The surface this antibody Fv covers is mostly one face of a helix, together with the loop that follows it and a little of a nearby strand. It belongs to an Lrp/AsnC family transcriptional regulator from Brachybacterium. Every structure and every change in binding described here is predicted, not measured.

Target: MIVGFTVRVRDYAEASTVRATSFIEVEGRSTDRVIVQLRGFPEIQALHTTNGGWDLVAEIACPDLPAFDDVLRRIRSLDGVVNSETSLLLSSVLR

Starting design: VH: EVQLQESGPGLVKPGGSLSLSCAASGFTFSDSFMSWVRQTPERGLEWVAYILTNGATRYAPSTVKGRFTVSRDNAKNTLYLQMNSLTSEDTAVYYCAAEISPTKPYLYYWGQGTLVTVSS VL: DIQMTQSPASLSASVGDRVTITCRASENVRYLLAWYQQKPGKSPKLLVYNADKLEEGVPSRFSGSGSGTDFSLTISSLQPEDFATYYCQHAFKTPWTFGSGTKLEIK

The predicted pose of the binder on its target:
């Protein structure tokens, strides 16, 4: 499958077999800067602000585990990200 | 200098389809996130969609309603908008626009706009 | 969707006047807000980004302020070339939305 070149290309998420949820902690006043940076991640299907101990929640879809590892490293490398905790989704038990 | 040039104006009947293109020069197109924005006197400016450098897209769902597709050809420095099932509410001036940095999600470069008219 | 309410819808002022245009978001957009200027027959031009950062090449008489839901654009000494319509736009979440515009007329 070709991603991102022709008149019509399948949605990146439709080709993906690995799904995860990432909880992201940002330092102080960095939430807006981190949101802007995460917008450029095609792997992120949805991004939410949240209350409590985490600041952001990202829904992730990737084609394989090497791509998943890469997106985790890229998230943790963002300026303003203190920590992240990501859970790989194994089975859907209710839909 | 930087130029974004939309395809010429279009007239189409309700229910019809139209493809717009936007030719870019004077900047590194393949490094830029691109948007389509439309404008009417009644509704003002409406963001339609953006597309990332790798082709991933996000749309304004209430505006697009699944009828529009954005694509890009980085080798030809061209942005595209395919519009289907058009209604009179889609009559507007359509702009292509570019961001200059992934960290500044604002539209720095704009085309001159092209009028799309949907009428019987 | 986040609604952006601009006020006033139109304004007449004299050269040299100080004018202020306001923009209110229906939800907290933090500082992710821009101001654009559009002259008749032309496309919009970015003036201010991130609520208060002046884009390169924009005259220093323009300034932006605010965060959260309430924002303003001020022109400290109005010049004849400032005749235009001004729009705010948030970039907090999709869809991005614009204000309805403020038309500024120079007497």
């Amino acid at each position: 499958m070709i991603v991102g070149f022709t008149v019509r290309v399948r949605d990146y998420a439709e080709a993906s077999t690995v799904r995860a949820t990432s909880f992201i902690e940002v330092e102080g006043r960095s939430t807006d800067r981190v949101i802007v940076q995460l917008r450029g991640f095609p792997e992120i299907q949805a991004l939410h602000t949240t209350n409590g101990g985490w600041d952001l929640v990202a829904e992730i879809a990737c084609p394989d585990l090497p791509a998943f590892d890469d997106v985790l490293r890229r998230i943790r490398s963002l300026d303003g990200v203190v920590n992240s905790e990501t859970s790989l989704l194994l089975s859907s038990v209710l839909r | 200098e930087v130029q974004l040039q939309e395809s010429g104006p279009g007239l189409v009947k309700p229910g019809g389809s139209l493809s717009l293109s936007c030719a870019a020069s004077g900047f590194t197109f393949s490094d830029s996130f691109m948007s389509w924005v439309r404008q009417t006197p009644e509704r003002g400016l409406e963001w339609v969609a953006y597309i990332l450098t790798n082709g991933a897209t996000r749309y304004a769902p209430s505006t697009v309603k699944g009828r529009f597709t954005v694509s890009r050809d980085n080798a030809k420095n061209t942005l595209y908008l395919q519009m289907n099932s058009l209604t009179s509410e889609d009559t507007a001036v359509y702009y292509c626009a570019a961001e200059i940095s992934p960290t500044k999600p604002y539209l720095y470069y704009w085309g001159q706009g092209t009028l799309v008219t949907v009428s019987s | 969707d986040i609604q952006m309410t601009q006020s006033p819808a139109s304004l007449s002022a004299s050269v040299g006047d100080r004018v202020t245009i306001t923009c209110r978001a229906s939800e907290n957009v933090r500082y992710l807000l821009a101001w654009y200027q559009q002259k008749p027959g032309k496309s919009p031009k970015l003036l201010v980004y991130n609520a208060d950062k002046l884009e390169e090449g924009v005259p220093s008489r323009f300034s932006g302020s605010g965060s959260g839901t309430d924002f303003s654009l001020t022109i400290s000494s109005l010049q004849p070339e400032d005749f235009a319509t001004y729009y705010c736009q948030h970039a907090f979440k999709t869809p991005w939305t614009f204000g309805s515009g403020t038309k500024l007329e120079i007497k």

Numbering is sequential along each chain. Binder residues carry HC or LC, for the heavy or light chain, and unprefixed residues are the target's.

In the starting model, R39 on the helix forms a salt bridge with HC E99 and lies against HC Y50, HC P105 and LC W96. Two turns earlier, D32 pairs with LC R30, touches LC L32 and hydrogen-bonds to the backbone of LC Y31. CDR-H2 covers G40 and P42 at the helix's far end, while LC F92 rests on I35 and T49.

The HC L52F + LC L32N variant shows greatly reduced predicted binding. HC L52 lies over G40 and P42, where a phenyl ring may be too bulky, and LC N32 puts a polar amide where leucine meets D32. The variant cannot be placed reliably on the target, so either could be responsible.

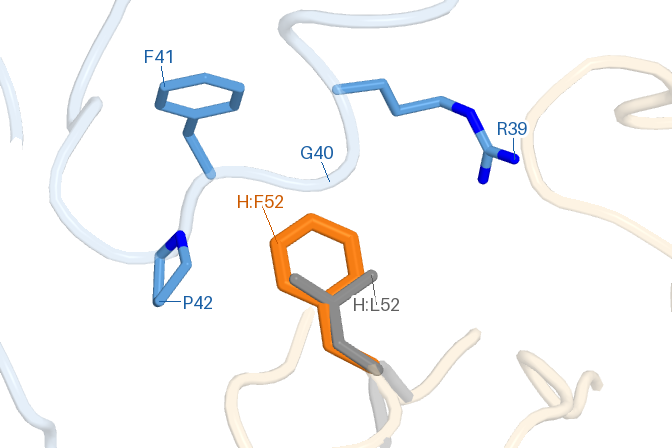
HC L52F laid onto the earlier design's pose, with the old side chain gray, the new one orange and target R39, G40, F41 and P42 blue. Each close-up shows one of several predicted models, with close polar atoms joined by dashes; the text follows the consensus of the predictions, so the two can differ.

Computationally, the binder carrying HC R58K + HC T103V binds far less favorably than the starting design. HC R58 hydrogen-bonds to the backbone of I44, and lysine keeps the charge without the guanidinium's reach or geometry. HC T103 only grazes V36. With no dependable model of the complex, losing that hydrogen bond is just a plausible explanation.

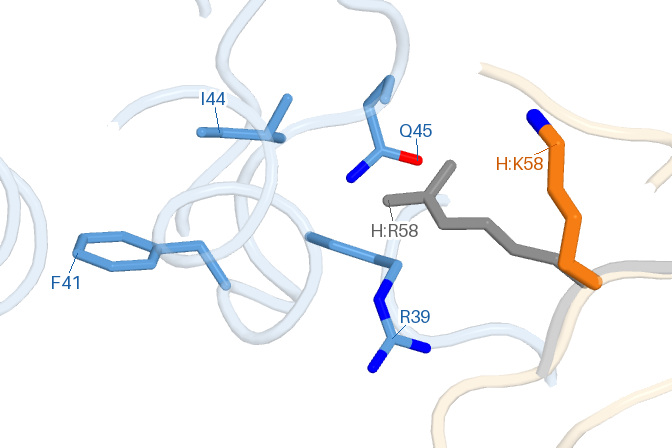
HC R58K laid onto the earlier design's pose, near target R39, F41, I44 and Q45.

HC Y50M + LC L32I appears highly unfavorable to predicted binding. Methionine removes the flat ring that HC Y50 sets against R39, and isoleucine moves a branch closer to the backbone beside D32. Both stay hydrophobic, so shape may matter, though the resulting pose is too uncertain to check.

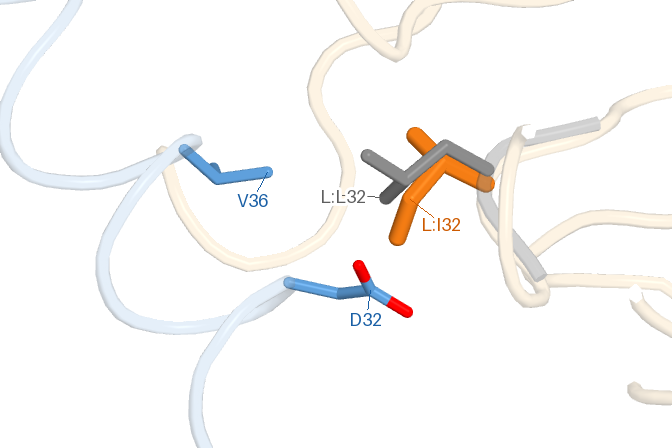
LC L32I laid onto the earlier design's pose, beside target D32 and V36.

The HC F33H + LC W96Y variant shows improved predicted binding and becomes the best design so far. HC F33 lay against G40 and LC W96 against R39, whereas the new histidine and tyrosine each just brush R39. Smaller, more polar rings may suit the surroundings of a charged side chain, but the lighter contacts do not themselves explain the gain.

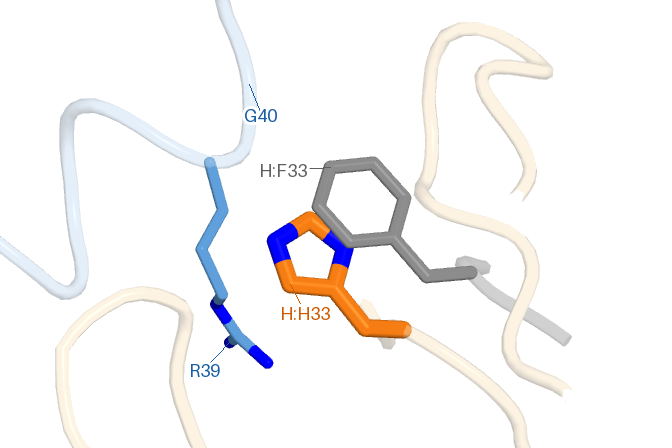
HC F33H with target R39 and G40.

In the computation, adding LC Y31K + LC T94N compares favorably with the best design so far, and both mutations are carried forward. The backbone hydrogen bond from LC Y31 to D32 gives way to a glancing contact from the lysine, whose positive charge may complement the aspartate. LC position 94 has no lasting target contact before or after, and the two contributions cannot be separated.

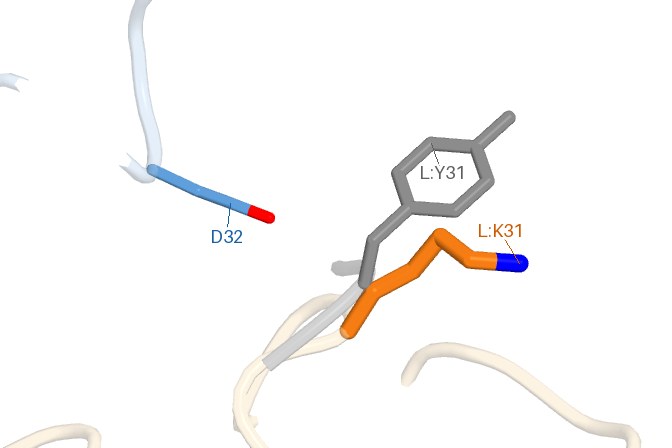
LC Y31K beside target D32.

It seems that HC H33P + LC K31Y strongly disfavors binding in the prediction. It replaces residues that lightly touch R39 and D32, respectively, and no trustworthy pose emerges. The tyrosine was tolerated earlier, so I suspect the proline, which removes a backbone NH and could distort CDR-H1, but it is not tested alone.

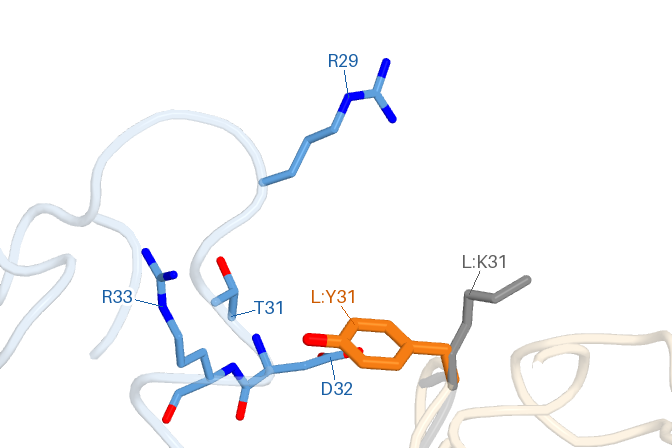
LC K31Y laid onto the earlier design's pose, near target R29, T31, D32 and R33.

The HC P105K + LC R30Y variant shows a steep fall in predicted binding. HC P105 sits against V36, a poor partner for a charged lysine. LC R30 lies along T31 and forms a salt bridge with D32, which tyrosine cannot do. Either loss could explain why the binder finds no convincing position.

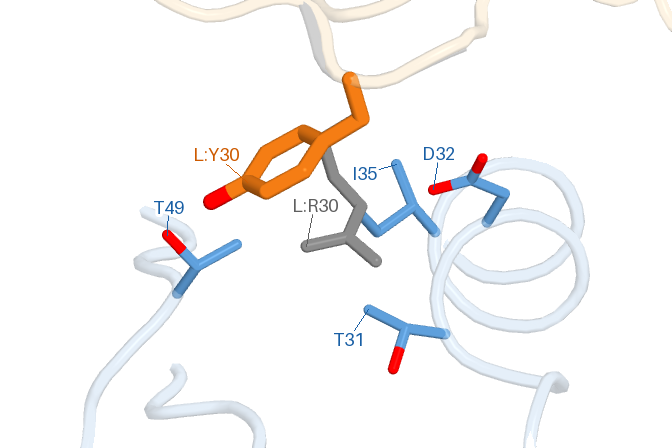
LC R30Y laid onto the earlier design's pose, near target T31, D32, I35 and T49.

Computationally, LC R30S + LC Y96K fares far worse than the best design so far. Serine is too short and has no charge to reproduce the arginine's pairing with D32. The lysine replaces a ring at the edge of R39 with a like charge. Both look costly, although the new contacts cannot be modelled with confidence.

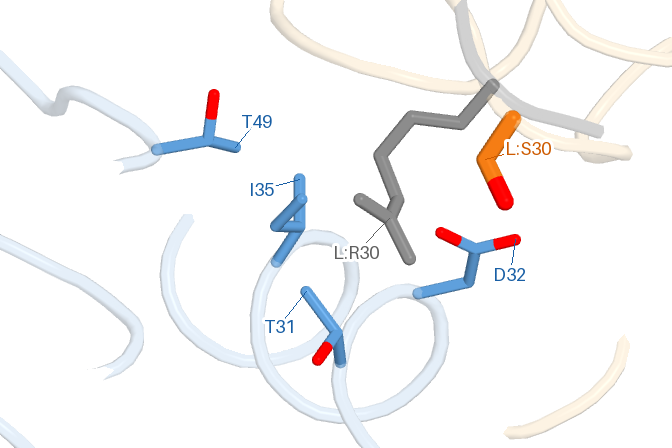
LC R30S laid onto the earlier design's pose, near target T31, D32, I35 and T49.

LC R30G + LC Y96K is also predicted to be very unfavorable to binding, again without a settled pose. Glycine leaves no side chain to meet T31 and D32. Because this variant shares the lysine near R39 with the previous one, the pair cannot tell us which position matters more.

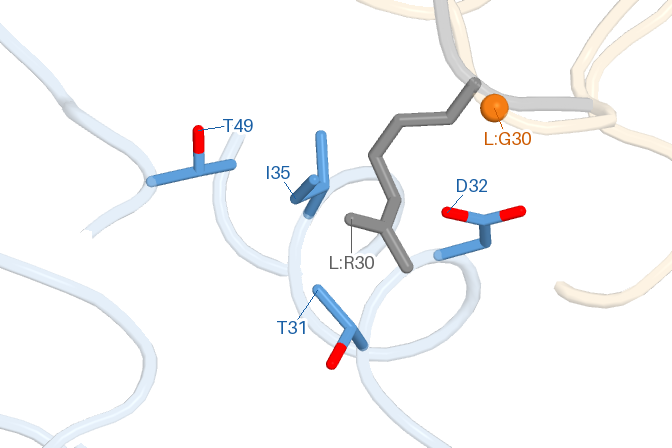
LC R30G laid onto the earlier design's pose, near target T31, D32, I35 and T49.

The HC P105A + LC Y96W variant shows much weaker predicted binding. Alanine offers V36 less surface and relaxes the constraint proline places on CDR-H3. The tryptophan restores a residue that lay against R39 at the start, though its neighbors have since changed. Lacking a reliable pose, I lean only tentatively toward the proline's loss as the cause.

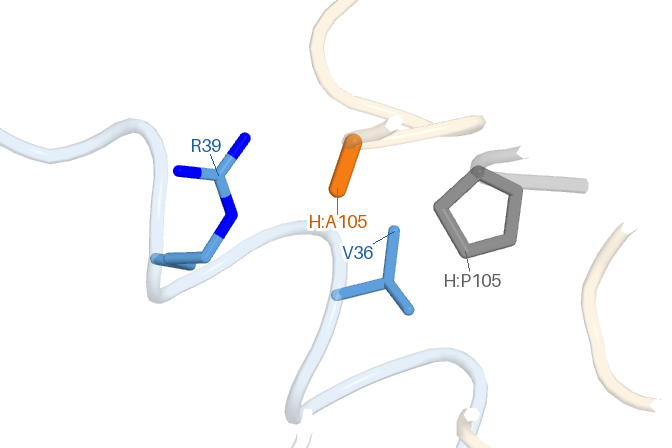
HC P105A with target V36 and R39.

The binder carrying LC K31E + LC L32I is computed to bind far less well than the best design so far. LC E31 makes a backbone hydrogen bond to D32 but brings its own negative charge close to the aspartate. LC I32 keeps the leucine's contacts with D32 and I35 and adds V36.

The binder also shifts: HC T103 meets Q37, and HC P105 and LC Y96 settle against R39, while HC L52 leaves R39 and HC N54 loses a hydrogen bond to the G40 backbone. Charge repulsion is a reasonable suspect, but the isoleucine has now appeared in two poor variants and cannot be cleared.

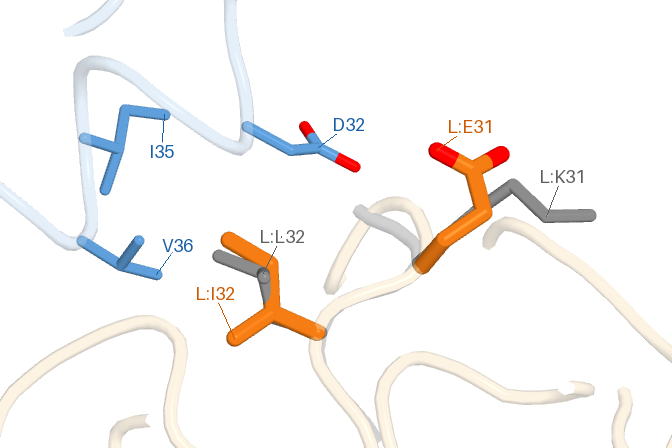
LC K31E + LC L32I with target D32, I35 and V36.

Placed in the best design so far, HC E99W + LC R30F seems very damaging to predicted binding. It exchanges the salt bridges to both R39 and D32 for large neutral rings. The model no longer finds a well-defined complex, as one might expect if those charges hold the binder in register along the helix.

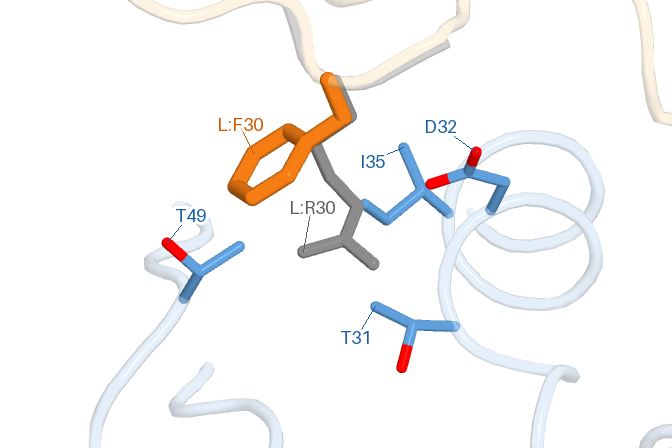
LC R30F laid onto the earlier design's pose, near target T31, D32, I35 and T49.

The HC E99W + HC P102D variant shows sharply reduced predicted binding, and its placement is uncertain. Here LC R30 is intact, but R39 again loses its glutamate partner. HC P102 only skims V36 and R39. An aspartate there evidently does not rescue the design, and may do its own harm by loosening the loop.

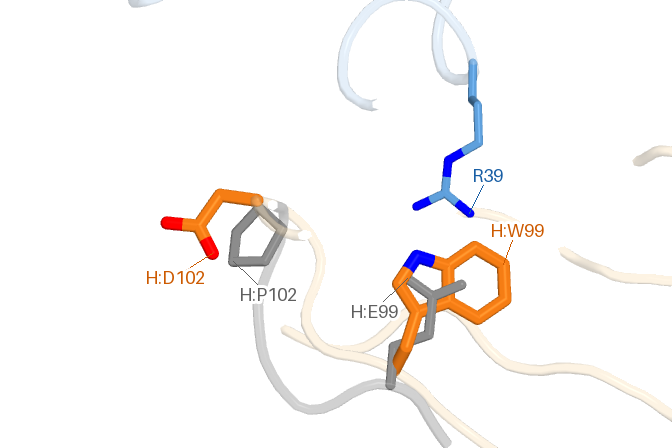
HC E99W + HC P102D laid onto the earlier design's pose, beside target R39.

Computationally, HC Y50N + HC L52F compares very poorly with the best design so far. Both original residues now lie against R39, so asparagine removes a broad supporting ring while phenylalanine may crowd the site. No credible pose is available to confirm this, but it agrees with the earlier changes at both positions.

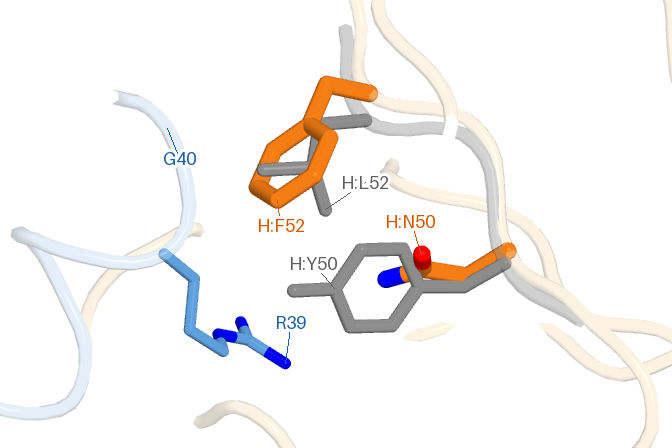
HC Y50N + HC L52F laid onto the earlier design's pose, near target R39 and G40.

HC A56T + LC R30I looks strongly unfavorable for predicted binding and leaves the pose unresolved. HC A56 has no persistent target contact to lose, whereas isoleucine gives up the salt bridge to D32. That lost charge is the likelier cause, and it is common to every replacement of LC R30 so far.

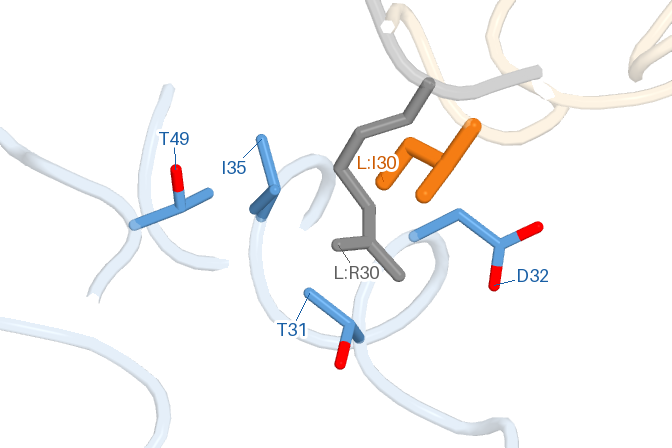
LC R30I with target T31, D32, I35 and T49.

The HC A56V + HC T103D variant shows greatly improved predicted binding, and both mutations are kept. Valine reaches P42, giving the proline ring a nonpolar partner where alanine made no stable contact. HC D103 lies against R33, as the threonine did by this stage. Its negative charge should suit that arginine, although no salt bridge is modelled.

The binder shifts as well, so that HC R58 lies along R39 and hydrogen-bonds to its backbone, and LC Y96 gains a hydrogen bond to R39. The improvement may owe as much to this reseating as to either new side chain.

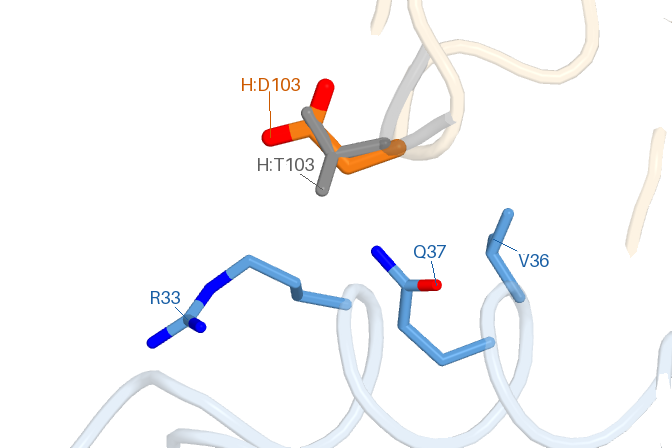
HC T103D with target R33, V36 and Q37, the old binder laid onto the new pose.

This is the best design overall, with a confidently modelled interface and far better predicted binding than the start. It carries HC F33H + HC A56V + HC T103D and LC Y31K + LC T94N + LC W96Y.

Final design: VH: EVQLQESGPGLVKPGGSLSLSCAASGFTFSDSHMSWVRQTPERGLEWVAYILTNGVTRYAPSTVKGRFTVSRDNAKNTLYLQMNSLTSEDTAVYYCAAEISPDKPYLYYWGQGTLVTVSS VL: DIQMTQSPASLSASVGDRVTITCRASENVRKLLAWYQQKPGKSPKLLVYNADKLEEGVPSRFSGSGSGTDFSLTISSLQPEDFATYYCQHAFKNPYTFGSGTKLEIK

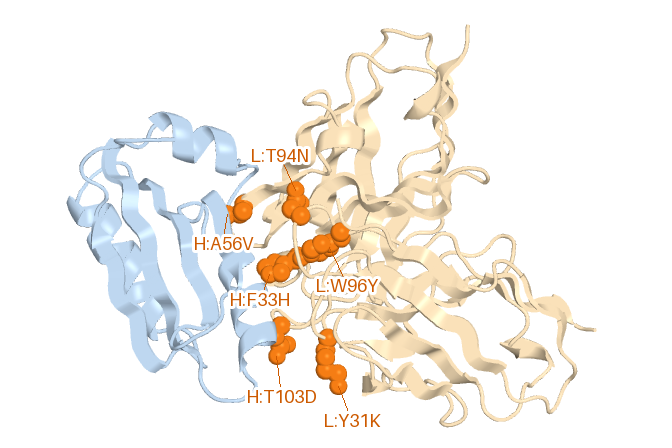
The whole final complex, with the target pale blue, the binder pale orange and the side chains that differ from the start as orange spheres.

The predictions favor a binder that answers both charges on this helix. R39 takes an acid at HC E99, a surround of HC Y50, HC L52 and HC R58, and a hydrogen bond from LC Y96. D32 takes an arginine at LC R30, with LC K31 and LC L32 alongside. Compact nonpolar residues suit the hydrophobic spots, HC P105 on V36 and HC V56 on P42, and an acid at HC position 103 sits well near R33.

At the margins, LC F92 covers T49 and HC N54 hydrogen-bonds to the G40 backbone. HC G55 and HC T57 pair backbone to backbone with V7, while HC Y59 and the framework residues HC F68 and HC T69 meet R8, though no variant tests these.

The predictions argue against removing either salt bridge, placing an acid beside D32 or a lysine at LC position 96, enlarging HC L52, or replacing HC Y50, HC R58, LC L32 or the CDR-H3 prolines. Proline at HC position 33 is suspect too. Since every mutation came with a partner, these preferences are inferred from pairs, and no single residue's share is established.